Minibinder edits against a DUF1937 domain-containing protein

The target was a DUF1937 domain-containing protein from Rhodobacterales.

Target sequence: MMSDFDLPHVRNWDAPALDAYAGACLFHRDARLADVISHCRGRLSYLATPYSKIARYDDGEFDPTESLECAVRAARWARLLALEGITAVSPIIQAVEMVHADFIDQQLDPLDVQFWEGWCRPLLNASGTVIVPPISGWEYSDGIWVEVCEALRTQRRVFLIKPGEEFGGDE

Starting binder sequence: MTIKEYVALRLSTIIYEQAMENLDRIKDPVIRAKWIKQGERLYRLAIENPADPEIQDVLEELFRLAKEVFQ

Modelled complex:
Amino acid sequence: MMSDFDLPHVRNWDAPALDAYAGACLFHRDARLADVISHCRGRLSYLATPYSKIARYDDGEFDPTESLECAVRAARWARLLALEGITAVSPIIQAVEMVHADFIDQQLDPLDVQFWEGWCRPLLNASGTVIVPPISGWEYSDGIWVEVCEALRTQRRVFLIKPGEEFGGDE
Amino acid sequence: MTIKEYVALRLSTIIYEQAMENLDRIKDPVIRAKWIKQGERLYRLAIENPADPEIQDVLEELFRLAKEVFQ
Repeated sequence: MMSDFDLPHVRNWDAPALDAYAGACLFHRDARLADVISHCRGRLSYLATPYSKIARYDDGEFDPTESLECAVRAARWARLLALEGITAVSPIIQAVEMVHADFIDQQLDPLDVQFWEGWCRPLLNASGTVIVPPISGWEYSDGIWVEVCEALRTQRRVFLIKPGEEFGGDE
Repeated sequence: MTIKEYVALRLSTIIYEQAMENLDRIKDPVIRAKWIKQGERLYRLAIENPADPEIQDVLEELFRLAKEVFQ
């Protein structure tokens, strides 16, 4: 019999296992910013944001404009969380800077999903929580799904921040 | 300034600087002249109006030239 906590390999935000993790107080589907603050302040959090499906032209080729936009969106959320005392570290911000530091030789393939999953893994493993801000496209990211599942399987909290929390934060 | 305008300005600056820093690696004078022309055009467009849709055309051209010459 399959465990109530068996997460599917294929992305499914309606998977019954997510409800089991929510019942265990690990998966927070519509997290308010106050909930994120109460748990994550003073701890290392992994900031999971979409990238590889967005940083493409319609023909699938790498789009450096969309790539930098992804990093800016992540950085604005990282800044918002930093103002609340949360250290939320984004692999996307750093990876985009690494790729964009040399467009001429392009020694790093920004769309090599396997490479970046391996590169991100030590940061994910060192993080006590995963925070997924409501950045457009997060629902379609297979990378975010993998990272969320790994955190939950290893008994770490995951926060999917409710849309609109960026406008109602404390000043 | 919108995210799109900020990104156009910042990305244009980055690409322009890298294009100019690598001029000596372009041996074909026709390609080098095009590289210089498009690099200067990108910088001018971004300073004058980072919302100009031509910025994307110039970025794509420079990016394709880089692939042709360096990769």

All structures and binding outcomes are computational predictions and have not been measured by experiment.

Step 1. Q18R/E60L changed Gln18 in binder helix 1, which hydrogen-bonded to the backbone of target His100, Ala101 and Phe103, and Glu60 in helix 3, which rested against target Tyr57. Relative to the parent sequence, here the starting binder, the variant was predicted to bind far worse and was dropped. Arg18 still touched the target but made none of those hydrogen bonds, while Leu60 stayed against target Tyr57. Binder Leu11 and Ile14 also parted from target Phe103. Losing the glutamine's backbone bonds was a plausible cause, though the edits were not separated.

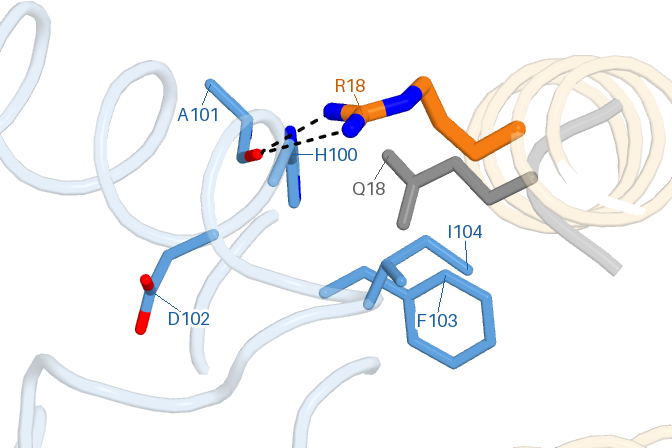
Q18R with target His100, Ala101, Asp102, Phe103 and Ile104, showing the old side chain in gray, the new one in orange and target residues in blue. Dashes in these pictures mark polar contacts in a single prediction; the discussion ignores those that don't recur across predictions.

Step 2. L59S/Q71R replaced two peripheral binder residues: Leu59 in helix 3 grazed target Thr65, and the terminal Gln71 brushed the target loop from Phe103 to Gln106. With both edits in place, the binder was predicted to underperform the parent sequence, which was retained. Neither new residue held a steady target contact, and binder Gln18 left target Ile104. Serine may have supported the helical bundle less well than leucine.

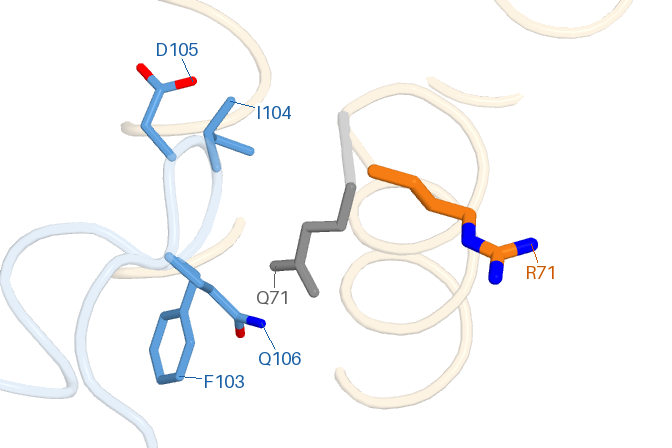
Q71R with target Phe103, Ile104, Asp105 and Gln106.

Step 3. L59E put an acid in place of binder Leu59, which had only skimmed target Thr65. When assessed, the binder was predicted to fall far below the parent sequence, and the edit was discarded. Glu59 was just as marginal, while binder Gln56 shifted its packing from target Thr65 to Tyr57. These small changes hardly explained the loss. A charge here may have disturbed the binder's own packing or been repelled by the acidic target surface.

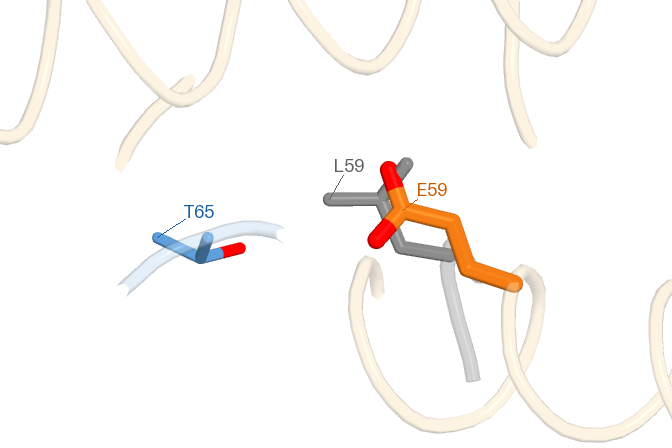
L59E with target Thr65.

Step 4. G39A/E60K changed binder Gly39, a helix 2 residue without a lasting target contact, and reversed the charge of Glu60, which lay against target Tyr57. Relative to the parent sequence, this variant was predicted to bind better, and it became the new parent. Ala39 stayed clear of the target, and Lys60 kept the contact with target Tyr57. Alanine may have steadied the helix, and lysine may have suited the nearby target Asp59 and Glu61, but no new salt bridge appeared and neither edit could be credited alone.

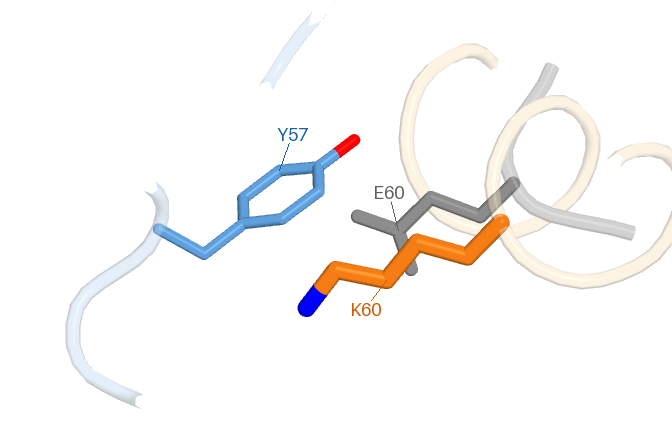
E60K with target Tyr57.

Step 5. R10Y/F70Y altered binder Arg10 in helix 1, which touched target Leu68 and formed a salt bridge with Glu97, and binder Phe70 in helix 3, which touched target Ile104. With the two tyrosines in place, the binder was predicted to underperform the parent sequence greatly, so neither was kept. Both nonpolar contacts survived, but the bridge to target Glu97 vanished, as did one from binder Arg25 to target Asp105. The lost charge pairs probably outweighed a new one between binder Lys60 and target Asp59.

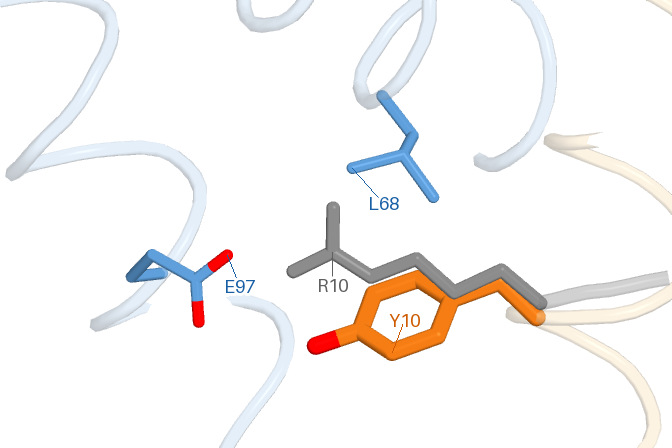
R10Y with target Leu68 and Glu97.

Step 6. Y6R replaced binder Tyr6, which leaned on target Val72 from early in helix 1. On assessment, predicted binding was far weaker than that of the parent sequence, and tyrosine stayed. Arg6 gave up the valine contact and sat close to target Arg76. Repulsion between the two positive charges, added to the lost aromatic packing, was the likely reason.

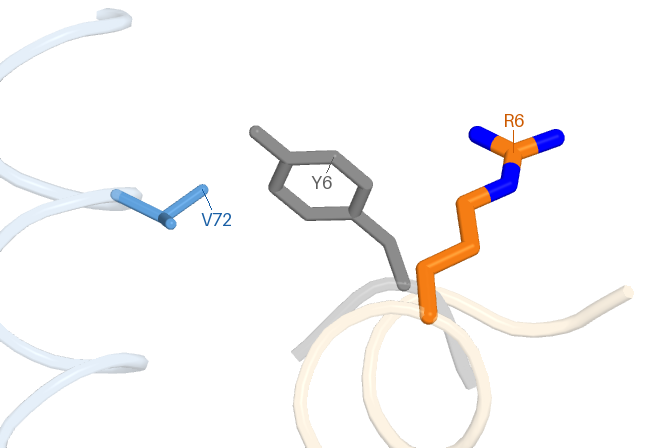
Y6R with target Val72.

Step 7. V7R/Q18G changed binder Val7, nestled among target Thr65, Leu68 and Glu69, and binder Gln18, the hydrogen-bond partner of the target backbone at His100, Ala101 and Phe103. Relative to the parent sequence, the variant was expected to bind far worse and was set aside. The binder could no longer be placed reliably on the target, so no new contacts could be read. Arginine may have crowded a small site, and glycine had no side chain to supply the hydrogen bonds.

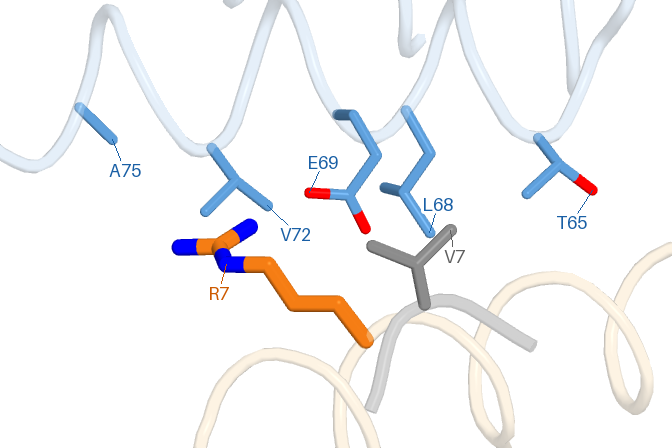
V7R with target Thr65, Leu68, Glu69, Val72 and Ala75.

Step 8. F63I/F70Y changed two rings in binder helix 3: Phe63 touched target Phe62, Pro64 and Phe103, and Phe70 touched target Ile104. With these edits in place, the binder was expected to roughly match the parent sequence, which stayed unchanged. Ile63 retained only target Pro64, and Tyr70 still met target Ile104. This edge of the interface seemed tolerant, which pointed to R10Y as the likelier source of the loss in step 5.

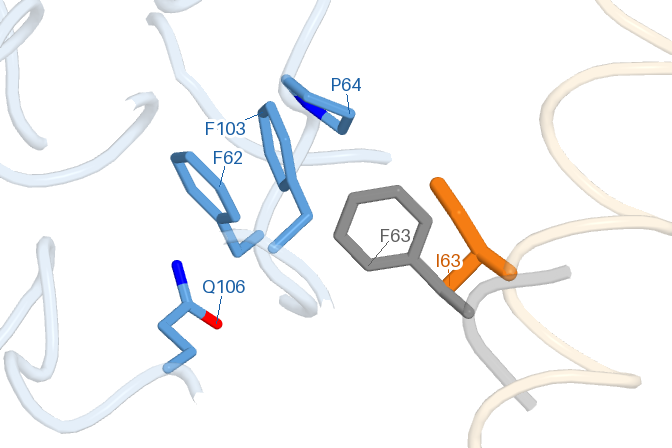
F63I with target Phe62, Pro64, Phe103 and Gln106.

Step 9. L11K introduced a charge at binder Leu11, which sat against target Pro64, Thr65 and Phe103 from the middle of helix 1. Once assessed, the binder was predicted to trail the parent sequence by a wide margin, and the edit was rejected. No dependable bound arrangement emerged. Burying a charged amine in this largely nonpolar patch was probably too costly.

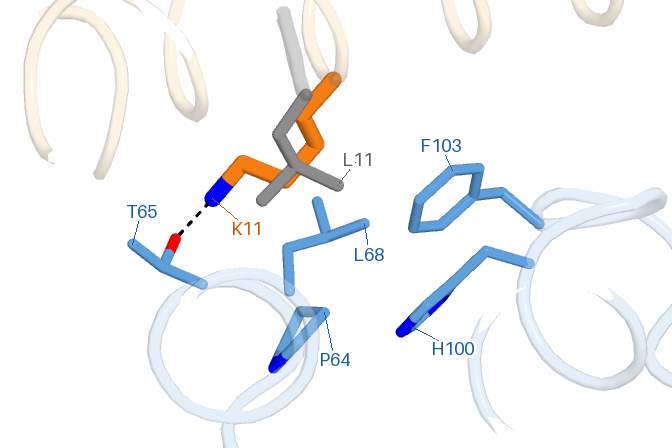
L11K with target Pro64, Thr65, Leu68, His100 and Phe103.

Step 10. K4N/N22Y edited both ends of binder helix 1, where Lys4 formed a salt bridge with target Glu69 and Asn22 touched target Ile104. Relative to the parent sequence, the variant was predicted to bind much more weakly and was not carried forward. Asn4 scarcely reached target Glu69. Tyr22 kept its contact with target Ile104 and added a hydrogen bond to target Asp102, but binder Arg25 lost its bridge to target Asp105. The new bond apparently could not make up for the lost salt bridges.

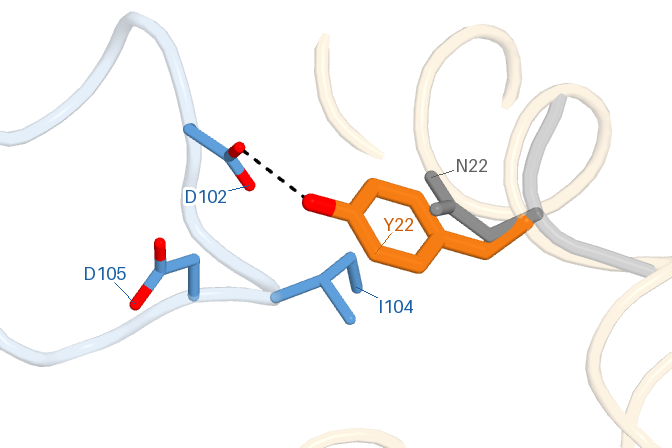
N22Y with target Asp102, Ile104 and Asp105.

Step 11. L59N placed a neutral amide at binder Leu59, which made only glancing contact with target Thr65. With L59N in place, the binder was predicted to underperform the parent sequence, so leucine remained. Asn59 grazed target Tyr57 and Thr65, and binder Gln56 lost its hydrogen bond to that threonine. All three variants with a polar residue here had fared worse, suggesting that leucine helped to position helix 3 through hydrophobic packing.

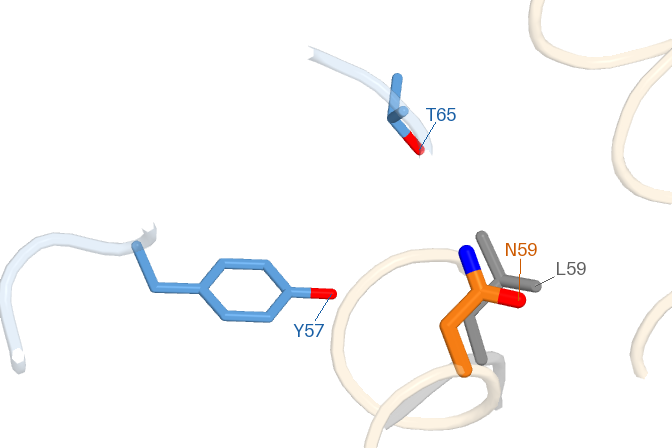
L59N with target Tyr57 and Thr65.

Step 12. I3D/V7H replaced binder Ile3, which lay along target Arg76, and binder Val7, which met target Thr65, Leu68 and Glu69. On assessment, the variant was predicted to bind worse than the parent sequence and was dropped. Asp3 formed a salt bridge with target Arg76, and His7 touched target Leu68 and Val72. However, binder Lys4 lost its salt bridge, and binder Tyr6 and Arg10 lost their nonpolar contacts. The bulkier histidine may have displaced this end of helix 1.

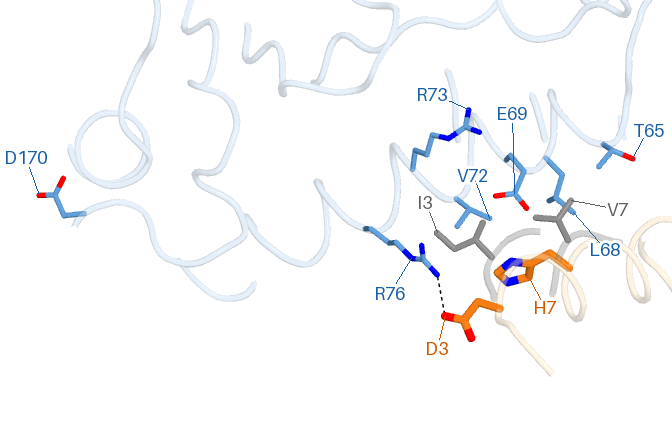
V7H and I3D with target Thr65, Leu68, Glu69, Val72, Arg73, Arg76 and Asp170.

Step 13. I3Y/Q56H changed binder Ile3, beside target Arg76, and binder Gln56 in helix 3, which hydrogen-bonded to target Thr65. Relative to the parent sequence, the edits were predicted to weaken binding greatly, and neither was adopted. Tyr3 spread over target Glu69, Val72 and Arg76, while binder Tyr6 lost its hold on that valine. His56 hydrogen-bonded to target Tyr57 instead of Thr65. The broader contacts did not explain the loss, although the rings may have displaced better-fitting interactions.

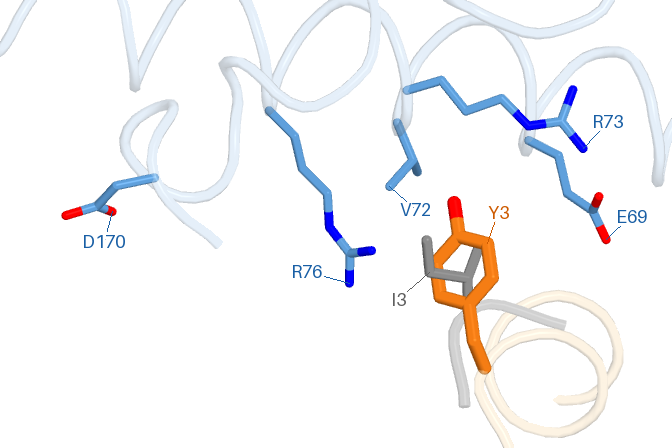
I3Y with target Glu69, Val72, Arg73, Arg76 and Asp170.

Step 14. R25I replaced binder Arg25, which paired with target Asp105 from the far end of helix 1. With isoleucine in place, the binder was predicted to perform far below the parent sequence, and arginine was retained. Ile25 found no stable partner on the target, and binder Ile14 came away from target Phe103. As a single edit, this suggested that the salt bridge helped to hold helix 1 against the target loop.

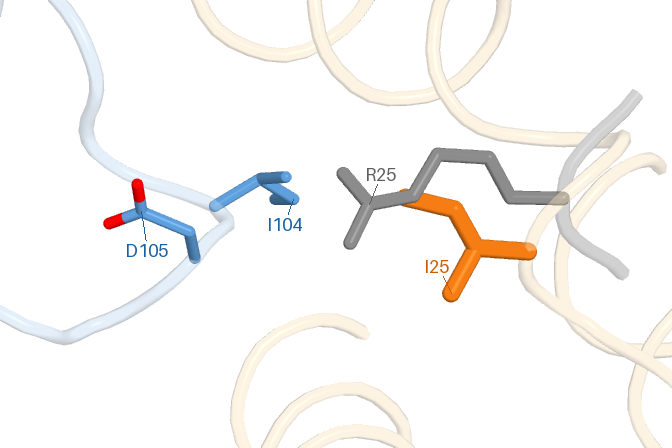
R25I with target Ile104 and Asp105.

Step 15. V7H/Q18M changed binder Val7, seated against target Thr65, Leu68 and Glu69, and binder Gln18, whose amide bonded to the target backbone. When assessed, the binder was expected to underperform the parent sequence, and the pair was discarded. Met18 rested on target Phe103 and Ile104 without hydrogen bonds, and His7 again met target Leu68 and Val72. Binder Lys4 lost its salt bridge and Tyr6 its packing, as in step 12, which suggested that histidine caused those shifts.

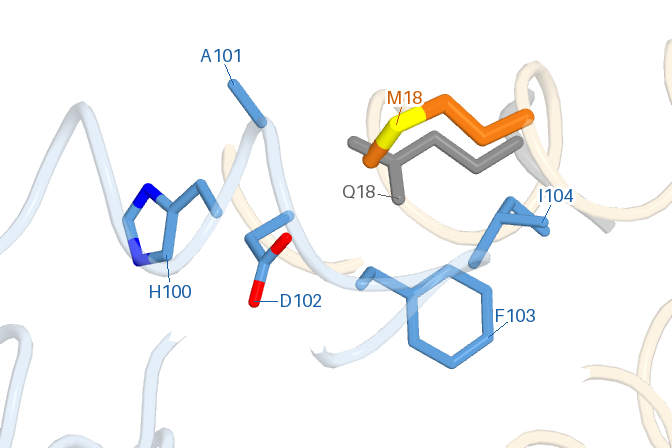
Q18M with target His100, Ala101, Asp102, Phe103 and Ile104.

Step 16. N22G removed the side chain of binder Asn22, which rested on target Ile104. Relative to the parent sequence, N22G was expected to bind far worse and was not kept. Gly22 hardly reached the isoleucine, and its flexibility may also have loosened helix 1. Binder Lys60 gained a bridge to target Asp59, as in several other poorer variants, so that bridge was no sign of better predicted binding.

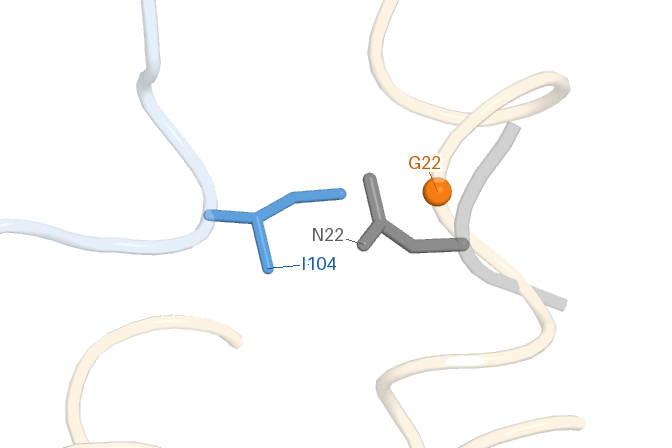
N22G with target Ile104.

Step 17. N22P/F70I altered binder Asn22 and Phe70, both of which touched target Ile104. With the pair in place, the binder was predicted to lag far behind the parent sequence, which stood. Pro22 had no steady target contact, and Ile70 only brushed target Ile104. Binder Arg25 switched from target Asp105 to Asp102 and, with binder Ile26, moved against target Ile104. Proline may have distorted helix 1, though its share of the loss was not isolated.

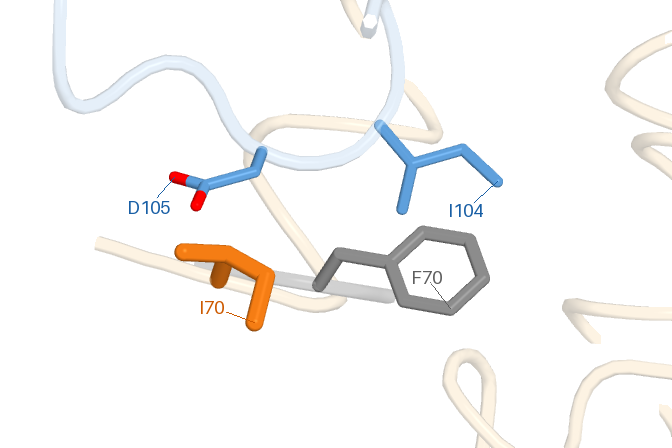
F70I with target Ile104 and Asp105.

Step 18. L23A shortened binder Leu23, a helix 1 residue with no persistent target contact. On assessment, the binder was predicted to outperform the parent sequence, and the edit was carried forward. Ala23 did not engage the target either, so contacts did not explain the gain. A small, helix-favoring side chain may have let the binder's helices settle more favorably.

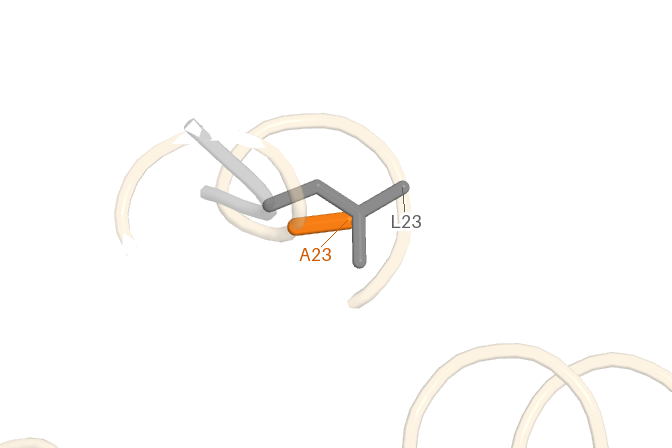
L23A, with no target residue near enough to be drawn.

The best design overall carried L23A/G39A/E60K. Its interface was modeled with confidence, and it was predicted to bind far better than the starting binder.

Final binder sequence: MTIKEYVALRLSTIIYEQAMENADRIKDPVIRAKWIKQAERLYRLAIENPADPEIQDVLKELFRLAKEVFQ

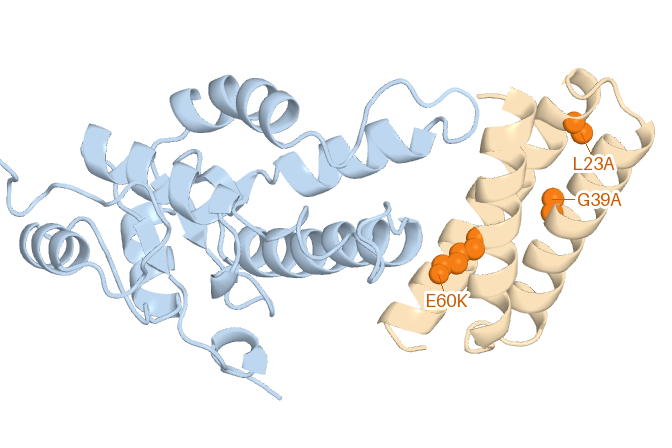
The whole final complex, with the target in pale blue, the binder in pale orange and the side chains that differ from the start as orange spheres.

The predictions favored a binder whose helix 1 offered a nonpolar strip: an aromatic Tyr6 for target Val72, a compact Val7 for target Thr65, Leu68 and Glu69, and aliphatic Leu11, Ile14 and Ile15 for target Phe103. Positive side chains at binder positions 4, 10 and 25 paired with target Glu69, Glu97 and Asp105, respectively. Amides suited the target loop, with binder Gln18 bonding to its backbone and binder Asn22 resting on target Ile104. In binder helix 3, the predictions favored a hydrophobic residue at 59 and tolerated F63I/F70Y.

The predicted gains left these central contacts intact and came from alanine at binder position 23 and from alanine at 39 together with lysine at 60. The predictions argued against positive charge at binder positions 6 and 11, polar residues at 59, glycine at 22 and loss of the charge at 25. Less certainly, since they came only in paired edits, bulk at 7, proline or tyrosine at 22 and replacement of Ile3, Lys4, Arg10, Gln18 or Gln56 were also disfavored.